# Nanobody replacements against a putative esterase

The target is a putative esterase from the Terrabacteria group: MALIRCDFHSEALGMGTAMTVLLPERADSTIGLTGSVPAGDPPMLYLLHGLSDDDTIWPRRTSIERYVAPLGLAVVMPQAGRSFYADEANGNRYWTFLSAELPEVCRSFFRLSQRREDTFVAGLSMGGYGAVKWALRDPGRFAAAASLSGALDVARRRDHPTSPVDPAVWRTAFGDRQVPGSDDDTVALLERAGAGCR

The starting nanobody, numbered sequentially along its chain: QVQLVESGGGSVQAGGSLRLSCAASGSGFFLSDLGWYRQAPGKQRELVAAIDFLGFTNYADFVKGRFTISRDNAKNTVYLQMNSLKPEDTAVYYCKAGLMLYVPYGKPAEYWGQGTQVTVSS

Here is the predicted structure of the unmutated complex.
């Protein structure tokens, strides 16, 4: 697979940012190696990092490339700081960046399937929360979403008895917002989706 | 819909080996946490081994070192290699796929196979 370190300007963030990208190699037939390259544009996975990580955690600390290579799957690993994938109350518009800008940037830079059936999102911890939030708020985009060890109940996580969110991190992301029942509450989003069945 | 089909169960003498397979269907199944559970007669179903989408494994204390879980994402299949089998390992073994949200179809769900019998004779 091709490994790409992409530095680019984000209009939503108003600054330079980075992402790590894995692409299926079209040259697999010339190499004669294990791996799958789809006949059309490859399916894709957005893979979201946790609170203490950045986009580099995935290729550096996991076997992600080995696991996706047989699938012919492109993987986009954006950087979102400690934002909880929110438009931060006292910071940058990471939700707008993730949910609106990033798909368009990826479409302009890379040959990727635009089909819902070929689009996935997953993440670890904070990234698991972000993945489920994105899929529930934009259900037309994704075939499936997964949370790996994610605390989906962010409101309860804030004051967790052994691993609370740092108050400064919470104030930056959410400020004085009422997260319970909001579009940042994945438990409430799940209940609403179940009640509204599509 | 996700379907899970176990195979590879059967009867074996103590000290023998079996390899369980669980074939899965469904788009995006590669994102699922996969596991093997077992249930002996009159007992509660218990975790044997689990493997997440990134390949991190977790084993019950009683099977560590004897059993190995693995997954093949190209074949949508999870395996349990069981070595050094004991009569206490006699149970129905179930494949589980966990907590993937199939959007827009609704809430996350757990999916279970029908189970495969493993019998270890003393």
């Amino acid at each position: 697979m091709a490994l790409i370190r992409c530095d680019f300007h984000s209009e939503a963030l108003g600054m330079g940012t980075a992402m790590t990208v894995l692409l299926p190699e079209r040259a697999d037939s010339t190499i004669g190696l294990t791996g799958s390259v789809p006949a059309g544009d490859p399916p894709m996975l957005y893979l979201l990092h946790g609170l203490s990580d950045d986009d580099t955690i995935w290729p550096r600390r996991t076997s992600i490339e080995r696991y996706v290579a047989p699938l012919g799957l492109a993987v986009v690993m954006p950087q979102a700081g400690r934002s909880f994938y929110a438009d931060e109350a006292n910071g940058n518009r990471y939700w707008t960046f993730l949910s609106a800008e990033l798909p368009e940037v990826c479409r302009s830079f890379f040959r990727l399937s635009q089909r819902r059936e070929d689009t996935f999102v997953a993440g670890l911890s904070m990234g698991g929360y972000g993945a489920v939030k994105w899929a529930l708020r934009d259900p037309g985009r994704f075939a499936a979403a997964a949370s790996l060890s994610g605390a989906l109940d962010v409101a309860r996580r804030r004051d967790h008895p052994t691993s609370p969110v740092d108050p400064a991190v919470w104030r930056t992301a959410f400020g004085d917002r009422q997260v319970p029942g909001s579009d940042d509450d994945t438990v409430a989003l799940l209940e609403r989706a179940g009640a509204g069945c599509r | 819909q996700v379907q899970l089909v176990e195979s590879g169960g059967g009867s074996v003498q103590a000290g023998g080996s079996l390899r369980l397979s669980c074939a899965a269907s469904g788009s995006g199944f590669f994102l699922s946490d996969l596991g093997w559970y077992r249930q002996a007669p009159g007992k509660q179903r218990e975790l044997v081994a689990a493997i997440d989408f990134l390949g991190f494994t977790n084993y019950a204390d009683f099977v560590k070192g004897r059993f190995t879980i693995s997954r093949d994402n190209a074949k949508n299949t999870v395996y349990l290699q069981m070595n050094s089998l004991k009569p206490e390992d006699t149970a129905v073994y179930y494949c589980k796929a966990g907590l993937m949200l199939y959007v827009p179809y609704g809430k996350p769900a757990e999916y279970w196979g029908q189970g495969t019998q493993v019998t270890v004779s003393s």

All structures and outcomes here are computed predictions about the interface, not measurements.

## A109L

Q: What happens when the binder's CDR3 takes the replacement A109L?

A: Predicted binding is stronger, and this mutant becomes the best design so far. Neither alanine nor leucine contacts the target steadily here, so the effect may be indirect. Elsewhere, binder Ala74 gains contact with target Pro70, Leu99 reaches target Ala144, and Met100 shifts from that residue to Ala146. Binder Val103 loses its hydrogen bond to target Arg116, and Pro108 leaves target Leu190.

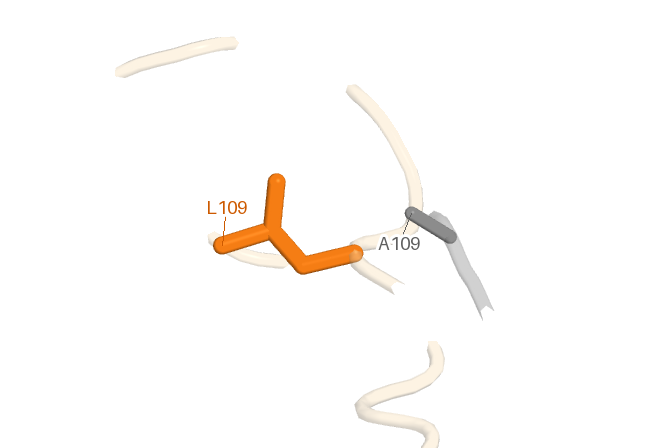
A109L, with the old side chain gray and the new one orange; target residues, blue in other close-ups, are too distant to appear. Only one of the repeated predictions is pictured each time, with dashes for its possible hydrogen bonds; a bond that most other predictions lack is treated as absent in the text.

## Y105E

Q: How does Y105E, which puts a negative charge in CDR3, fare?

A: It ranks worse than the best design so far. Tyr105 brushes target Ala193, Gly194 and Cys197, and glutamate still grazes Ala193 and Cys197. Binder Val103 regains its hydrogen bond to target Arg116 but loses its backbone pairing with Ala143, suggesting a less favorable seating of the loop.

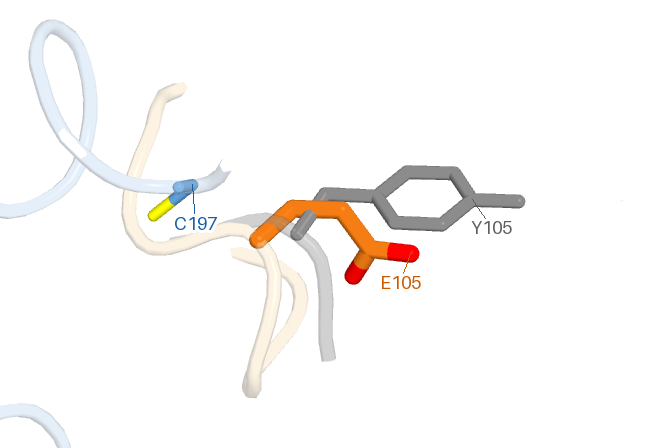
Y105E beside target Cys197.

## L54T

Q: What does L54T do in CDR2?

A: It is predicted to diminish binding, so leucine stays. Leu54 rests against target Trp58 and Leu148, whereas threonine only skims these and nearby residues. The shorter, more polar side chain probably covers this hydrophobic patch less well.

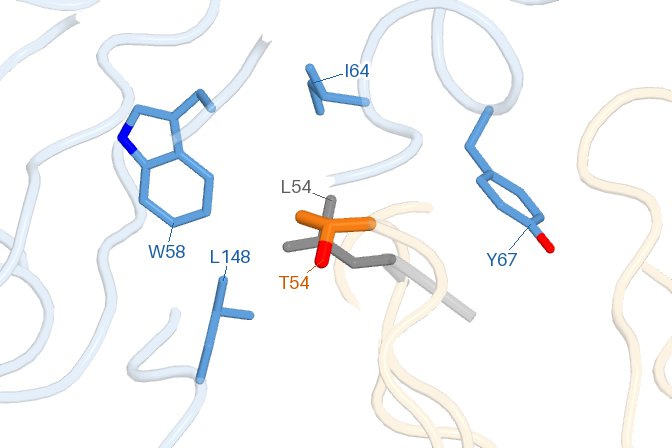
L54T with target Trp58, Ile64, Tyr67 and Leu148.

## G106Q

Q: What comes of adding a side chain in CDR3 with G106Q?

A: The mutant is expected to be a far weaker binder and is dropped. Gly106 forms a backbone hydrogen bond with target Gly194; glutamine loses it and lies against target Cys197 instead. Glycine may permit a backbone shape that glutamine cannot easily adopt.

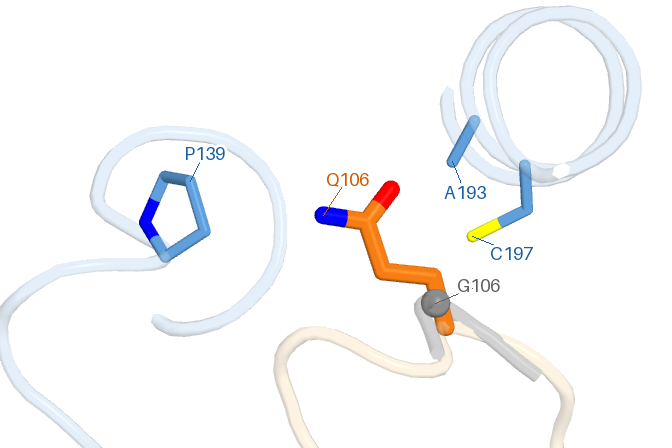
G106Q with target Pro139, Ala193 and Cys197.

## Y102T

Q: How does the design respond to Y102T in CDR3?

A: Predicted binding is weaker, so tyrosine stays. Both residues only graze target Ala143, which does not explain the difference. The cost may lie elsewhere: binder Leu99 and Val103 lose contact with target Ala144, and binder Ala74 with target Pro70.

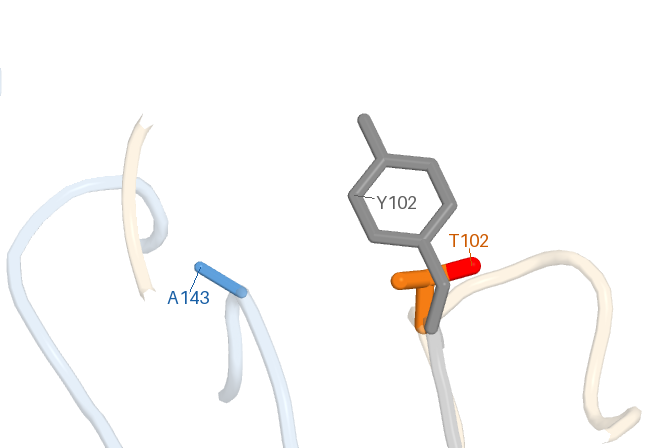
Y102T beside target Ala143.

## P104G

Q: What if P104G replaces a CDR3 proline with glycine?

A: The mutant is predicted to bind more weakly and is set aside. Pro104 sits against target Arg116, which glycine hardly reaches. Although binder Val103 gains a hydrogen bond to that arginine, losing the ring probably costs both contact surface and loop rigidity.

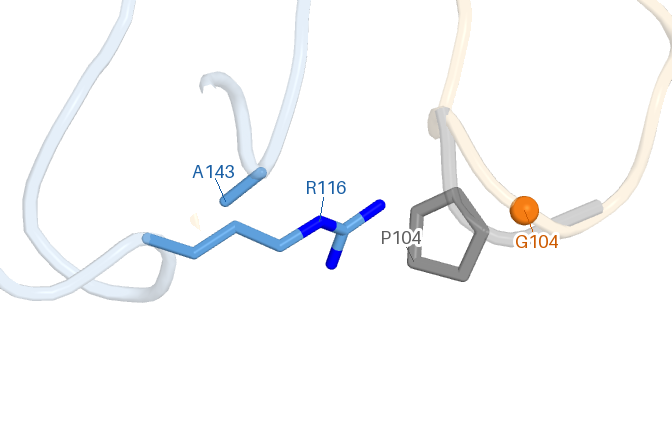
P104G with target Arg116 and Ala143.

## P104Y

Q: How does an aromatic ring at the same position, P104Y, compare?

A: It ranks far worse than the best design so far. Tyrosine keeps the contact with target Arg116, but binder Met100, Leu101 and Val103 lose their packing against target Ala146, Ala145 and Phe142, respectively. Proline's value may therefore lie in shaping the loop around it.

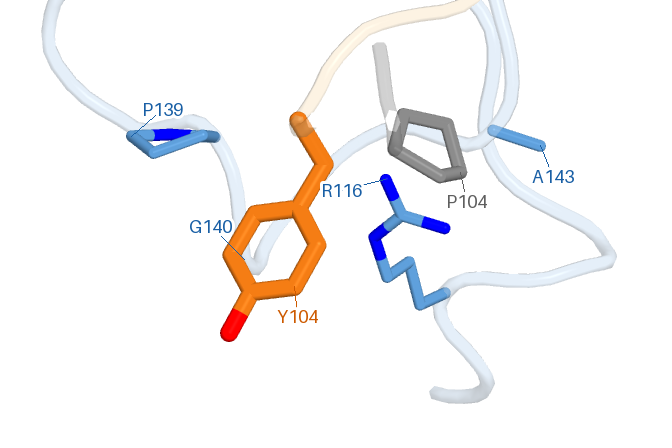
P104Y with target Arg116, Pro139, Gly140 and Ala143.

## L31Y and P104R

Q: What happens when L31Y in CDR1 accompanies P104R in CDR3?

A: Predicted binding is far weaker, and neither is kept. Beforehand, Leu31 nestles against target Phe120, Ala144 and Ala146, and Pro104 against target Arg116. The mutant cannot be placed reliably, so its contacts are unknown. Tyrosine might crowd the hydrophobic patch, or arginine might repel Arg116, but their effects cannot be separated.

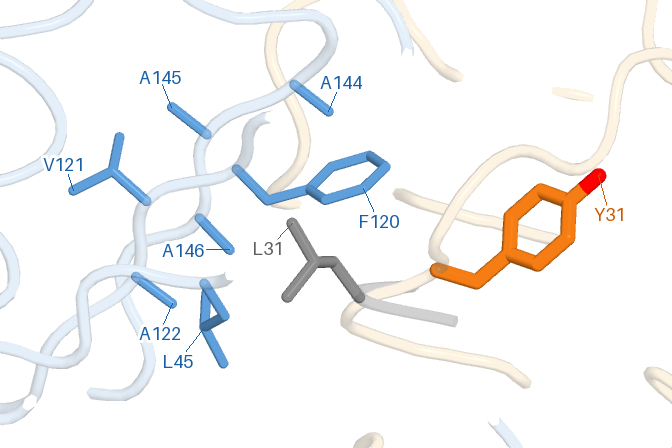
L31Y amid target residues including Leu45, Phe120, Ala144 and Ala146.

## G28L

Q: What is the effect of G28L in CDR1?

A: It is predicted to boost binding, and joins A109L in the best design so far. Glycine scarcely reaches target Phe120, while leucine settles against both Phe120 and Ala144. Binder Phe53 also gains contact with target Ala146. The likely benefit is fuller burial of this nonpolar surface.

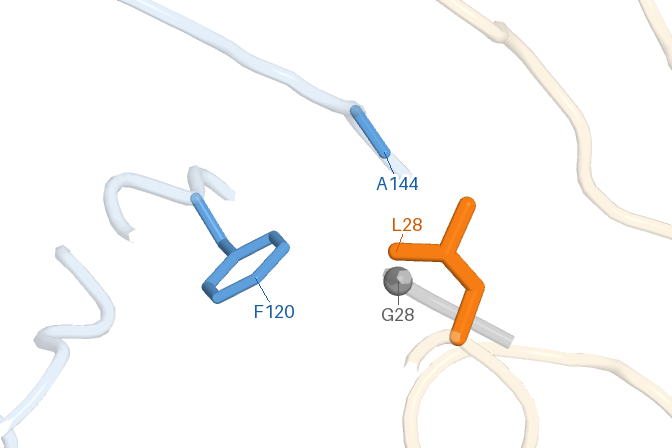
G28L with target Phe120 and Ala144.

## P104K

Q: Where does P104K, with a lysine in CDR3, rank?

A: It ranks worse, so proline remains. Proline's close contact with target Arg116 gives way to glancing contacts with Arg116, Ala143 and Cys197, though binder Pro108 now meets target Leu190. A flexible, positive side chain beside an arginine is plausibly a poor substitute for the rigid ring.

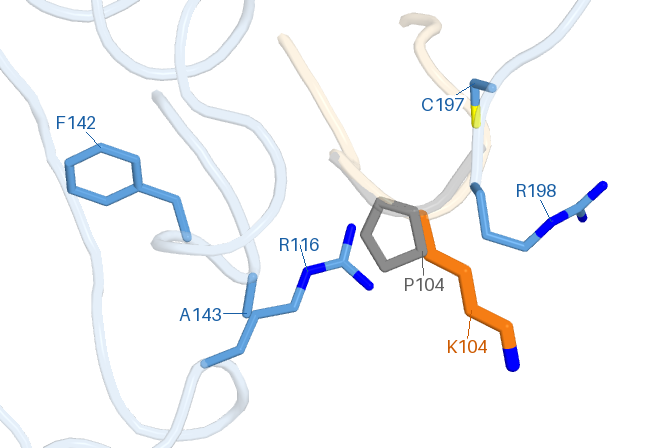
P104K with target Arg116, Phe142, Ala143, Cys197 and Arg198.

## L54K and Y105L

Q: What do L54K in CDR2 and Y105L in CDR3 do together?

A: The pair is predicted to diminish binding greatly and is discarded. Leu54 lies against target Trp58 and Leu148, and Tyr105 brushes target Ala193 and Cys197, but the mutant has no dependable bound arrangement to compare. Burying lysine's charge in a hydrophobic patch could be costly, although Y105L may also contribute.

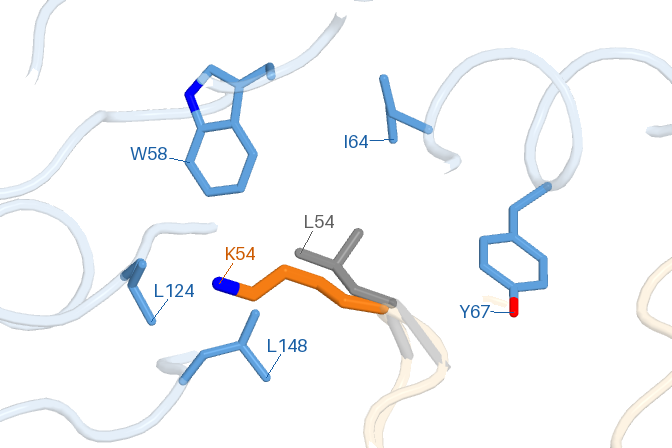
L54K, laid onto the earlier design's pose, with target Trp58, Ile64, Tyr67, Leu124 and Leu148.

## S32M and Y105E

Q: What results from pairing S32M in CDR1 with Y105E in CDR3?

A: The mutant is predicted to bind more tightly, and both replacements carry forward. The contacts do not explain why: position 32 has no steady target partner before or after, and position 105 still only grazes target Ala193 and Cys197. Y105E alone ranks worse on an earlier design, but S32M is never tried alone, so neither can take the credit.

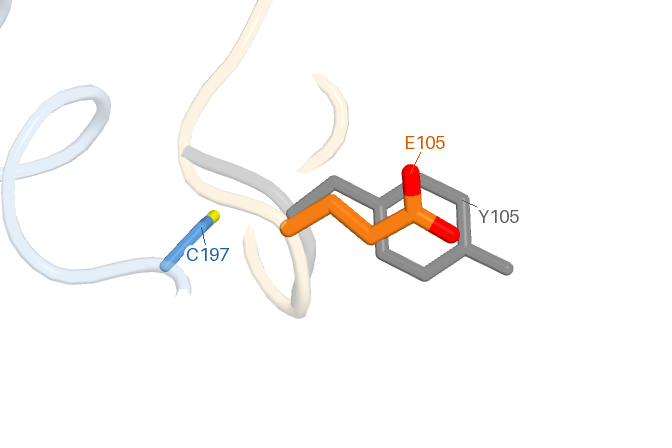
Y105E, from the paired mutant, beside target Cys197.

## L101Y

Q: How does L101Y in CDR3 affect the design?

A: This mutant is expected to be a weaker binder, so leucine stays. Both residues keep a backbone hydrogen bond with target Ala145 and contact with Leu136. Tyrosine trades packing against Ala145 for target Ala135 and Leu190, while binder Pro104 loses its packing against target Arg116. The larger ring may nudge the loop out of position.

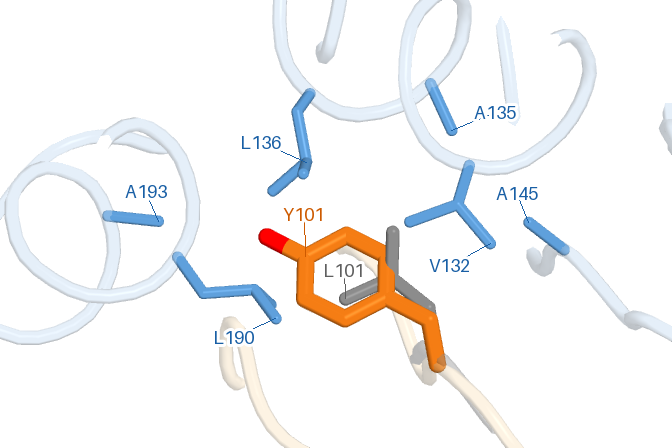
L101Y amid target residues including Ala135, Leu136, Ala145 and Leu190.

## L31S

Q: What follows from L31S in CDR1?

A: Predicted binding is far weaker, and serine is not kept. Leu31 rests against target Phe120 and Ala146, whereas the mutant yields no trustworthy placement. This single replacement suggests that leucine is a hydrophobic anchor that a small polar residue cannot replace.

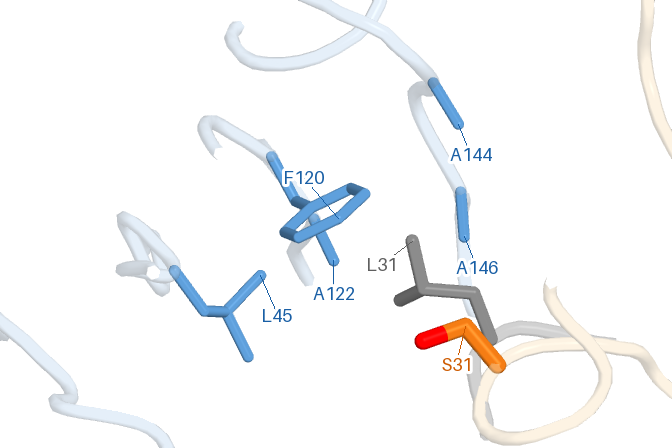
L31S, laid onto the earlier design's pose, with target Leu45, Phe120, Ala122, Ala144 and Ala146.

## P104G on the updated design

Q: How does P104G fare with G28L, S32M and Y105E now present?

A: It again ranks worse than the best design so far. Proline fits against target Arg116 and Ala143, while glycine only skims them. Binder Phe56 gains contact with target Thr62, apparently too little to offset the lost ring.

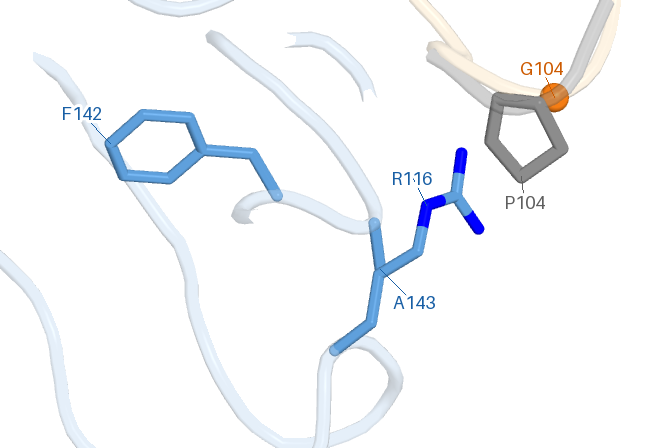
P104G with target Arg116, Phe142 and Ala143.

## The design with G28L, S32M, Y105E and A109L

The best design overall is predicted to bind far more tightly than the starting nanobody, and its interface is modelled with confidence.

Its sequence: QVQLVESGGGSVQAGGSLRLSCAASGSLFFLMDLGWYRQAPGKQRELVAAIDFLGFTNYADFVKGRFTISRDNAKNTVYLQMNSLKPEDTAVYYCKAGLMLYVPEGKPLEYWGQGTQVTVSS

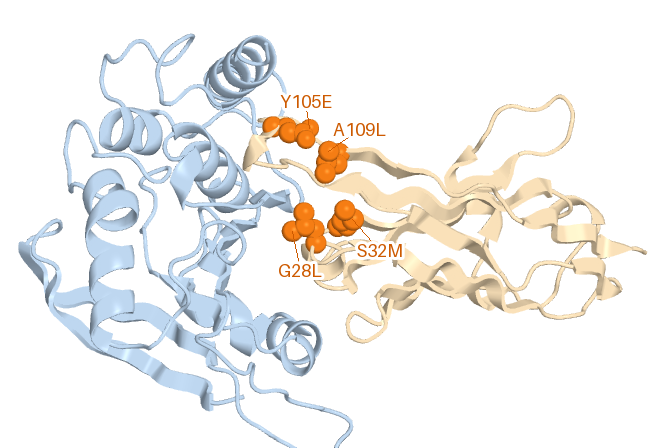
The whole final complex, with the target pale blue, the binder pale orange and side chains that differ from the start as orange spheres.

Q: What does this target want from a binder?

A: The predictions favor hydrophobic side chains over the target's nonpolar strands and neighboring helices. In CDR1, Leu28, Phe30 and Leu31 gather around target Phe120. In CDR2, Phe53 and Leu54 together cover target Leu47, Trp58, Ile64 and Leu148. The binder's framework adds contacts with target Tyr67 and Pro70.

In CDR3, the predictions favor backbone pairing of Leu101 and Val103 with target Ala145 and Ala143, supported by nonpolar contacts from binder Leu99 and Met100. They prefer proline at 104 to every alternative tried, glycine to glutamine at 106, and tyrosine to threonine at 102. Leu109 and the Met32–Glu105 pair are also favored, despite little direct contact.

The predictions argue against small polar residues at binder positions 31 and 54, a bulky tyrosine at 101, and replacing Pro104 or Gly106, which appear to shape CDR3.